# Editing a nanobody against ClpS

The target is the ATP-dependent Clp protease adapter protein ClpS, from Verrucomicrobiota.

Target sequence: MAFDNASSTLSSPLLEEKTELDEQLGTPWKVIVLNDPVNLMNYVVMVFKKVFGYNDTKATKHMMEVHEQGKSVLWVGEREQAENYAYQLQRWRLQTILEKDD

Starting nanobody, numbered sequentially along the chain: EVQLVESGGGVVQPGGSLRLSCAASGSISGVIAMAWYRQAPGKQRELVALITRSGDTWSADSVKGRFTISRVNAKDTVYLQMNSLRPEDTALYYCYMFINRGGRFVSYWGQGTLVTVSS

Predicted starting complex, target first:
Amino acid sequence: MAFDNASSTLSSPLLEEKTELDEQLGTPWKVIVLNDPVNLMNYVVMVFKKVFGYNDTKATKHMMEVHEQGKSVLWVGEREQAENYAYQLQRWRLQTILEKDD
Amino acid sequence: EVQLVESGGGVVQPGGSLRLSCAASGSISGVIAMAWYRQAPGKQRELVALITRSGDTWSADSVKGRFTISRVNAKDTVYLQMNSLRPEDTALYYCYMFINRGGRFVSYWGQGTLVTVSS
């Protein structure tokens, strides 16, 4: 539990560790996929289903958001898991960014 | 090429109901989903509800339980039944079609039909 002492704030991504709940949950992070016109629809839908376990309707909703808005927030949650999802999406060659959910 | 024509918009009091219709014509092979979006004055366009080719539906939390999207396959028509309307539902409502054309996304939009909810 890196958040149980104040000295870890300078060297840790866990700056939000001041209370265990705040420090564990912190500011949630958004996993965002950007539009990439070279990727085919079937491929991107398959990736959303493989990485997040989304059904066809939810994957389709996210694809419509990417197509119409240039991006879609695929997942929101704690930083470590968000980084893991972003890594997986990037291995599938999707343009992916992380943002704090403020 | 696809053309989408909406109808059914109008002025209604809070708590009232409207049914929007959208007729599609043209080359509609490869349809993935049909949907309704809306845009309120000064706000960005938002997805309200969608229906996939298999008939599965999704709707935004703000309208869940009040709006129902449905489709008549033989007529290529999509509907939005809007119940328990609120002033914040006032917007221009757009029919939308999402299509797979040779592995790429293509979208088509209607002209929009205005819904005004006011006392």

Every structure and binding outcome here is a prediction from a modeled interface, not a measurement.

## CDR3 and the target's loop

What happens with F to R at position 105, in the binder's CDR3? Predicted affinity rises. The phenylalanine rests against target M41, M63 and H67. Arginine keeps those contacts and adds hydrogen bonds to a target loop, at N35 and the backbone of D36 and N39, while binder F98 also reaches target M41. Arginine's long stem probably stands in for the ring as its tip donates bonds that phenylalanine cannot. This variant becomes the parent sequence, the best design so far and the base for further edits.

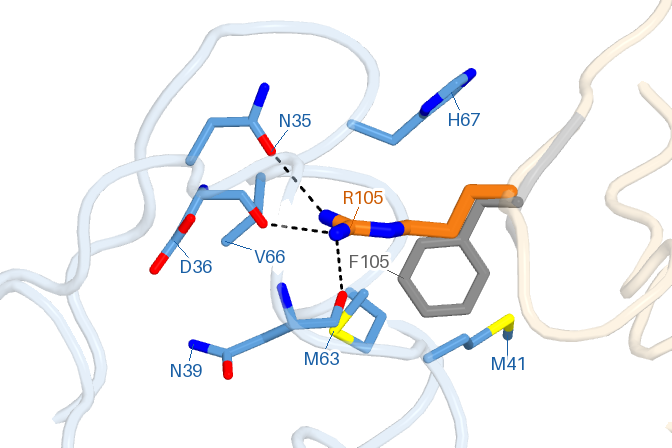
F to R at position 105, with the old side chain in gray, the new one in orange, and target residues including N35, D36 and N39 in blue. Only one of the repeated predictions is pictured each time, with dashes for its possible hydrogen bonds; only those that persist from model to model count as bonds in the text.

## The surface facing the target's helix

Can CDR2 take L to R at position 50 together with D to N at position 56? The pair is predicted to weaken binding sharply. Binder L50 lies against T57, K61 and M64 on a target helix, whereas binder D56 only grazes T57. The variant has no reliable modeled placement. Added positive charge near target K61 could be responsible, but neither edit is tested alone.

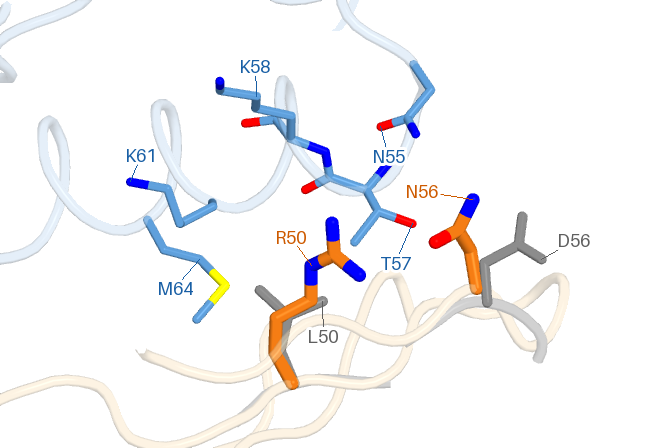
L to R at position 50 and D to N at position 56, overlaid on the parent's pose near target T57, K61 and M64.

What about L to W at position 50 with Y to H at position 96? This design comes out far behind in the prediction. In the parent sequence, CDR3's Y96 touches target M64 and E68 and hydrogen-bonds to the latter. Tryptophan may crowd the helix and histidine may fall short of it, though no dependable complex emerges to show either.

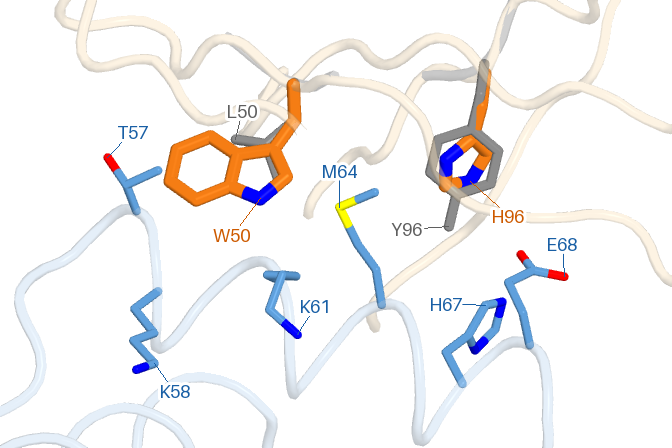
L to W at position 50 and Y to H at position 96, overlaid on the parent's pose near target K61, M64 and E68.

How does A to Y at position 35, in CDR1, fare? Predicted affinity falls steeply, and the binder's position becomes uncertain. The alanine only brushes target M64, but light contact need not mean spare room: a tyrosine ring probably does not fit here.

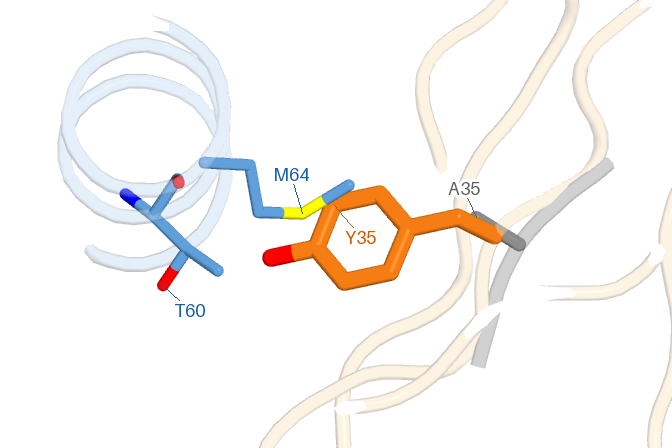
A to Y at position 35, overlaid on the parent's pose beside target T60 and M64.

What follows from L to S at position 50 and N to H at position 100? The variant badly underperforms in silico, with no trustworthy bound arrangement. Serine removes most of the greasy surface that leucine offers the helix, while histidine replaces a CDR3 asparagine that touches target M41 and hydrogen-bonds to target N42. Either change could matter.

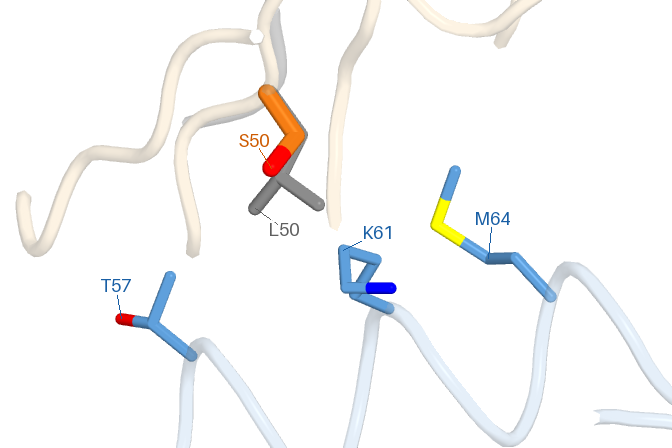
L to S at position 50, overlaid on the parent's pose by target T57, K61 and M64.

Where do Y to Q at position 96 and N to M at position 100 lead? They are predicted to be highly damaging. Glutamine gives up the ring lying against target M64 and E68, and methionine cannot reproduce asparagine's side-chain hydrogen bonding near target N42. The new complex is too uncertain to show what takes their place.

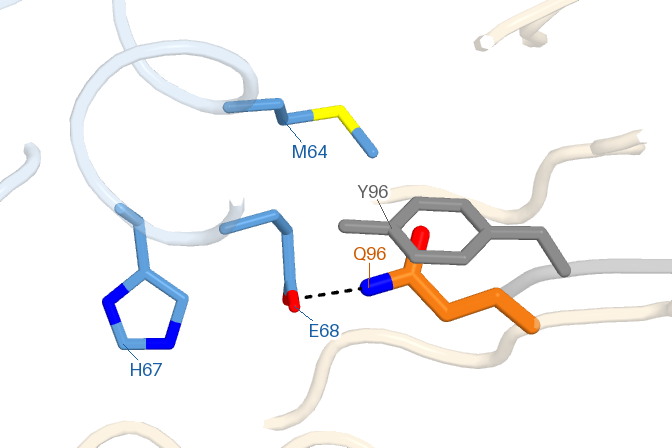
Y to Q at position 96, with target M64, H67 and E68.

What does L to D at position 50 do alone? It is predicted to weaken binding. The nanobody adopts a different pose, where the aspartate touches and hydrogen-bonds to target Y87 instead of lying along T57, K61 and M64. That helical patch seems to suit leucine better than a short acid, despite its lysine.

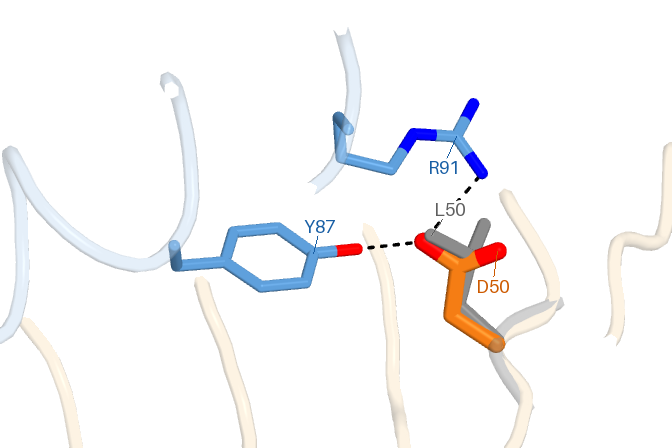
L to D at position 50 near target Y87 and R91, with the parent overlaid on the variant's pose.

And A to H at position 33 with Y to N at position 96? Predicted affinity falls, again with an altered pose. CDR1's alanine only skims target T60 and M64, while the histidine meets target H67 and E68 and hydrogen-bonds to H67. Binder N96 holds no consistent contact. New bonds in a rearranged interface apparently need not repay what is lost.

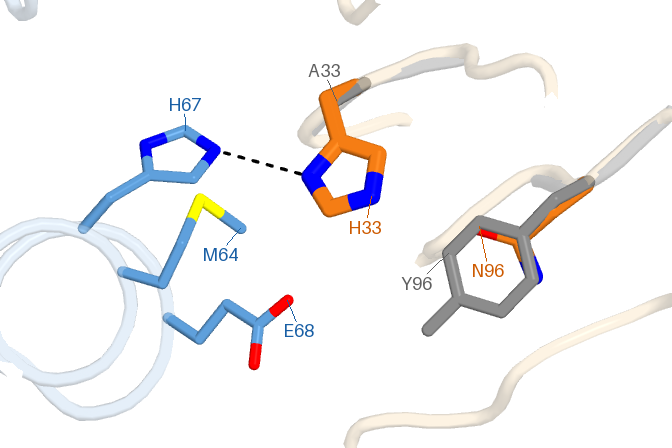
A to H at position 33 and Y to N at position 96 near target M64, H67 and E68, with the parent overlaid on the variant's pose.

## CDR3 around target M41

How do N to D at position 100 and R to V at position 105 compare with the parent sequence? They come out ahead in the prediction, and both are carried forward. Aspartate stays against target M41 but drops the hydrogen bond to N42. Valine keeps target M41 and H67, giving up M63 and arginine's loop bonds, and binder F98 leaves M41. The contacts show only losses, so they do not explain the gain.

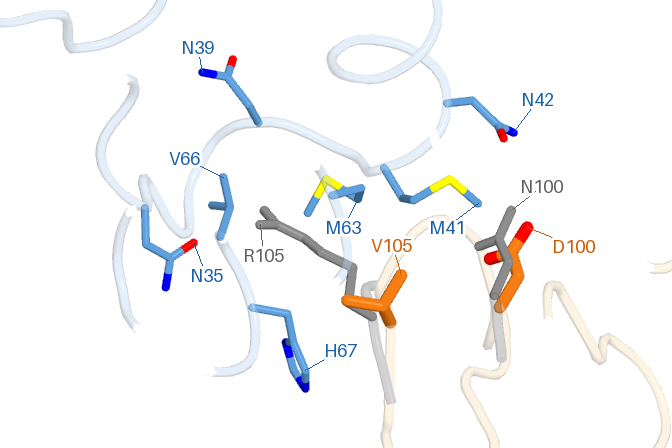
N to D at position 100 and R to V at position 105, with target N35, M41, N42 and H67.

## CDR2 around target T57

Does W to Y at position 58 make a difference? It is predicted to be tolerated, with affinity about unchanged. Either ring lies against target K61, suggesting that tryptophan's extra bulk adds little. Binder L47 loses touch with target M64, and the edit is not kept.

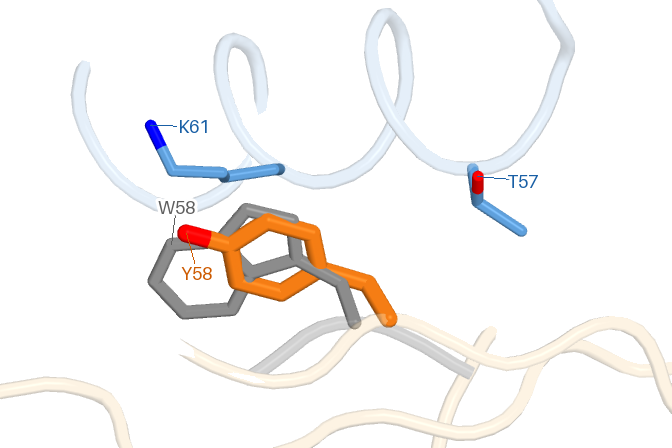
W to Y at position 58, with target T57 and K61.

What comes of T to V at position 52 plus W to D at position 58? The combination is predicted to strengthen binding and joins the parent sequence. Valine, shaped like threonine but nonpolar, keeps target T57 and adds T60. Aspartate abandons the ring's contact with target K61 and only grazes T57. Binder L50 gains target T57, while both it and binder L47 leave M64. Closer valine packing or an acid near the lysine might help, but their contributions cannot be separated.

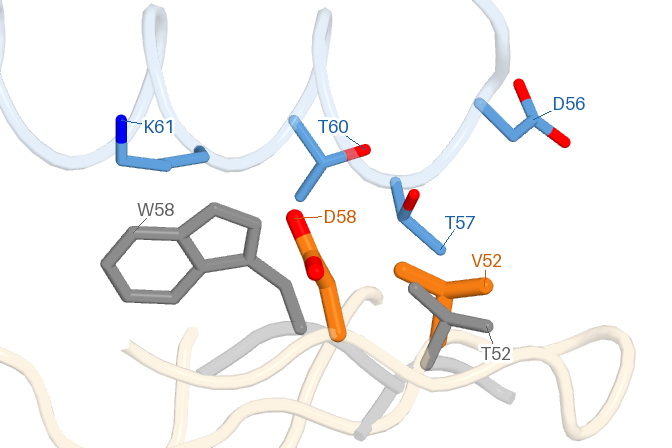
T to V at position 52 and W to D at position 58, with target D56, T57, T60 and K61.

## Across the helix and the loop

What is the effect of G to T at position 103 and S to K at position 107, both in CDR3? Predicted affinity drops a long way, leaving no convincing placement. In the parent sequence, G103 forms a backbone-to-backbone hydrogen bond with target M41, and S107 hydrogen-bonds to target H67 and E68. Threonine may restrict the loop's shape, or lysine may be too long for serine's spot, even beside an acid.

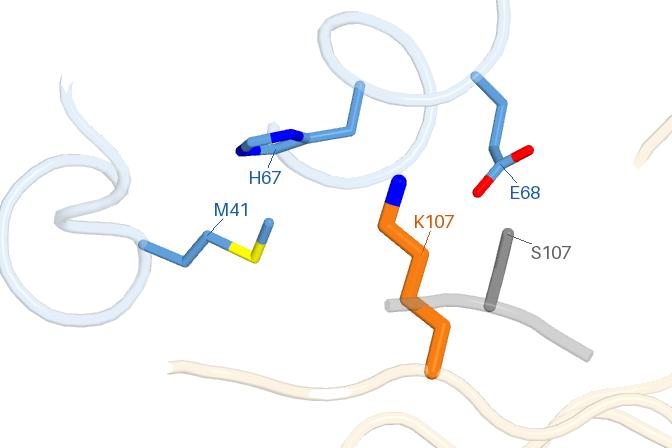
S to K at position 107, with target M41, H67 and E68.

How does Y to L at position 96 perform by itself? It comes out far behind in the prediction. Leucine loses the packing and hydrogen bond at target E68 and scarcely reaches M64. The bonds from binder G103 to target M41 and binder S107 to target H67 also disappear, suggesting that the disturbance spreads along CDR3 in this parent sequence.

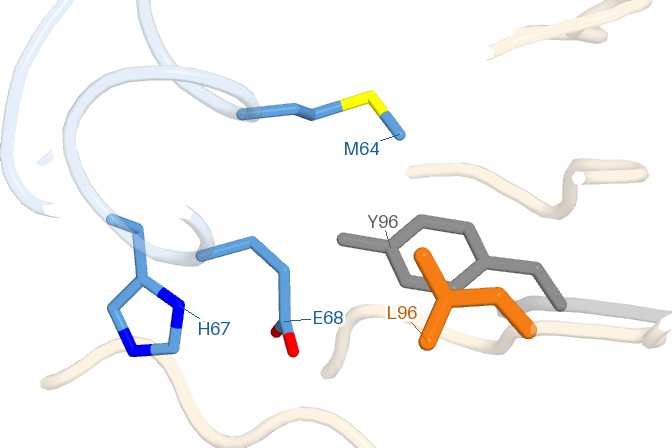
Y to L at position 96, with target M64, H67 and E68.

What if L to K at position 50 accompanies V to I at position 105? Together they are predicted to weaken binding greatly, and the model settles on no clear complex. Isoleucine adds just one carbon beside target M41 and H67, whereas lysine brings positive charge toward target K61. The lysine is the likelier culprit, though this trial does not isolate it.

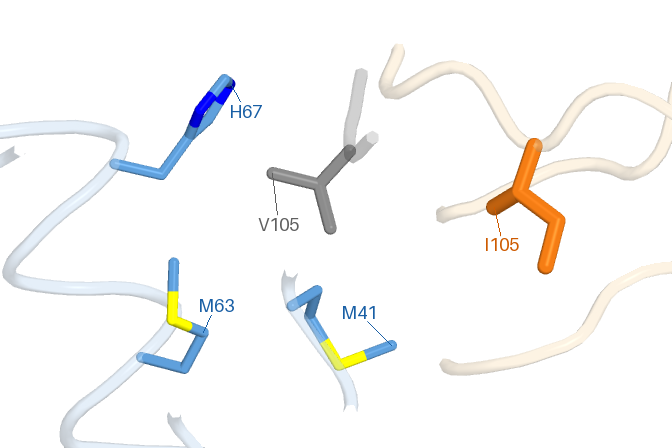
V to I at position 105, overlaid on the parent's pose near target M41, M63 and H67.

How about L to Y at position 50 with Y to I at position 96? The design underperforms in silico by a wide margin. Binder Y50 covers target T57, K61 and M64 and bonds to the T57 backbone, and binder D56 gains its own bond to T57. However, binder I96 finds no lasting partner, and binder Y37, F98 and S107 lose their links to target M64, M63 and H67, respectively. Those losses seem to outweigh the gains in CDR2.

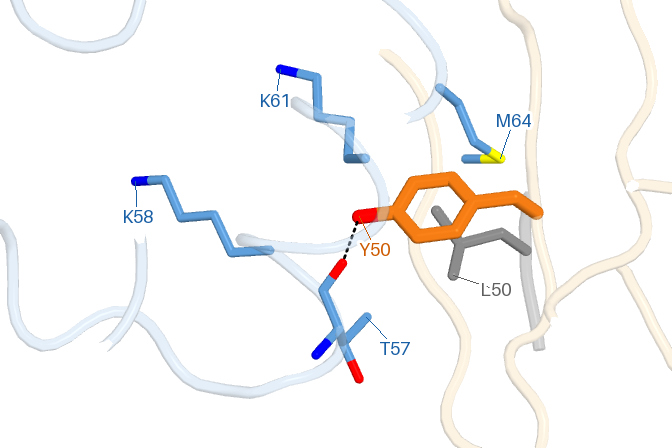
L to Y at position 50, with target T57, K58, K61 and M64.

What does V to Y at position 105 bring? Predicted affinity falls. Tyrosine keeps target M41 and hydrogen-bonds to the side chain and backbone of N42, but leaves H67. Binder G103 and S107 also lose their bonds to target M41 and H67, so the ring may fit only at its neighbors' expense.

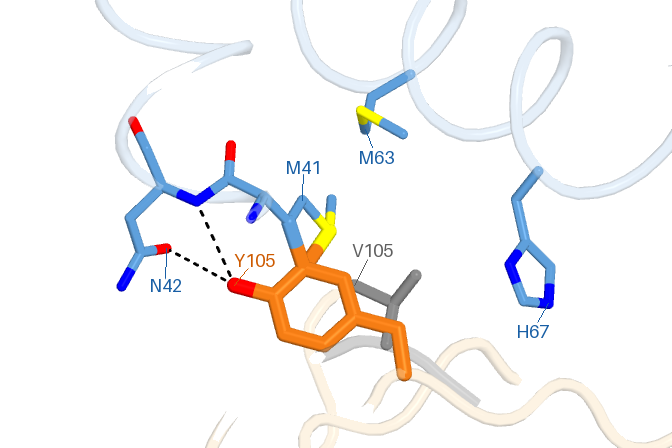
V to Y at position 105, with target M41, N42, M63 and H67.

Where do Y to V at position 96 and V to R at position 105 leave the design? It outperforms the parent sequence in silico, and both edits are kept. Arginine again hydrogen-bonds to target N35 and the backbone of D36 and N39, now lying along N39, L40 and M41. Binder I32 gains target N42, and binder L47 and L50 return to M64.

In exchange, binder V96 makes no stable contact, F98 leaves target M63, and G103 loses its bond to target M41. Arginine's network plausibly offsets the missing tyrosine, but valine's own effect is untested.

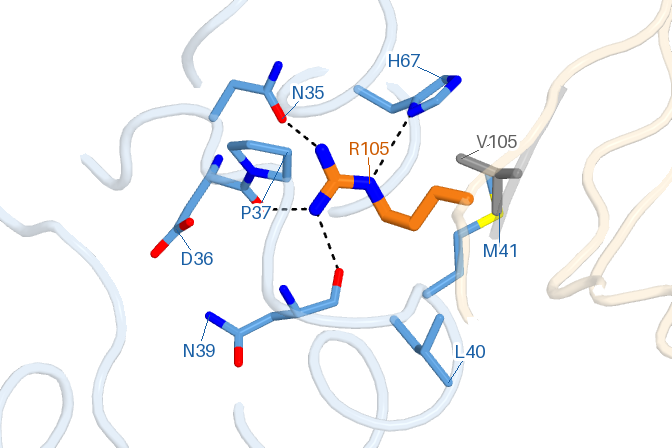
V to R at position 105, with target N35, D36, N39, L40 and M41.

What results from V to L at position 52 and D to S at position 100? The pair is predicted to be severely damaging, with no credible bound structure. Binder V52 now nestles against target D56, T57 and T60, where leucine may be too large. Binder D100 touches target L40 and M41 and bonds to the backbone of M41 and N42, a role the shorter, neutral serine may fill poorly.

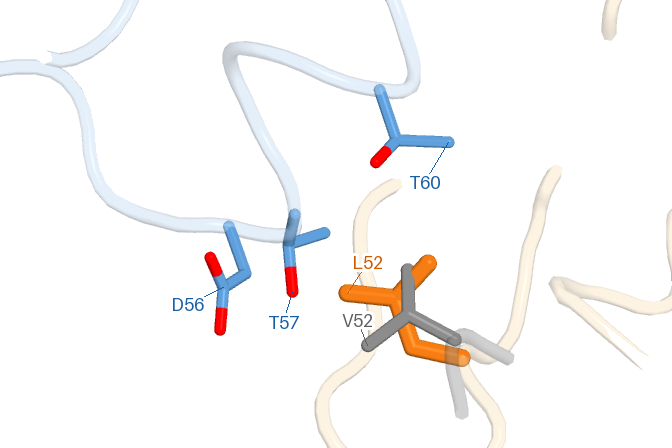
V to L at position 52, with target D56, T57 and T60.

And what of R to Y at position 105? Predicted affinity plunges, and the binder cannot be placed reliably. Tyrosine's rigid ring and lone hydroxyl probably cannot reproduce arginine's spread of hydrogen bonds to target N35, D36 and N39.

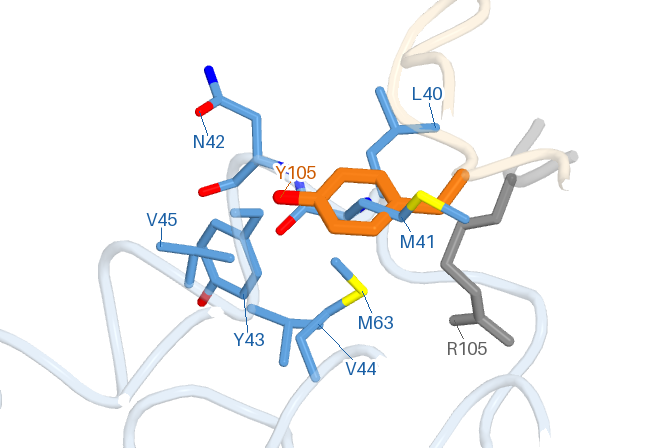
R to Y at position 105, overlaid on the parent's pose near target L40, M41, N42 and M63.

## The whole interface

The best design comes out far ahead of the start in the prediction, with a confidently modeled interface. It carries T to V at position 52, W to D at position 58, Y to V at position 96, N to D at position 100 and F to R at position 105.

Final sequence: EVQLVESGGGVVQPGGSLRLSCAASGSISGVIAMAWYRQAPGKQRELVALIVRSGDTDSADSVKGRFTISRVNAKDTVYLQMNSLRPEDTALYYCVMFIDRGGRRVSYWGQGTLVTVSS

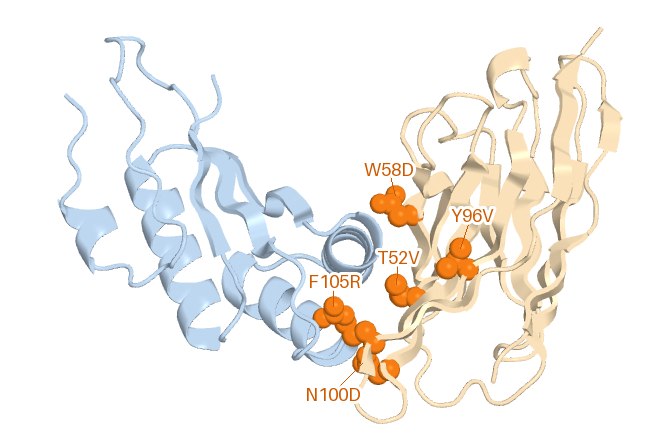
The final complex, with the target in pale blue, the binder in pale orange and side chains that differ from the start as orange spheres.

Along the target's N35 to N42 stretch, the predictions favor side chains that bond to exposed backbone: arginine at binder position 105 and aspartate at 100. Only arginine shows its benefit in a single edit, and valine at 105 also works alongside D100.

Against the target's helix, they favor moderately sized nonpolar residues, leucine at binder position 50 and valine at 52. Position 58 needs no ring when V52 is present. Binder Y37, L47 and F98 cover target M64, and binder W109 meets E68, although none of these is varied. The binder's small, polar S107 bonds to target H67 and E68.

The predictions argue against tyrosine at binder positions 35 and 105, and against replacing L50, where every variant falls behind, though mostly in paired edits. Removing Y96 is risky too: it comes out ahead only as valine, introduced together with R105. Above all, they disfavor new contacts that come at the cost of the existing pose.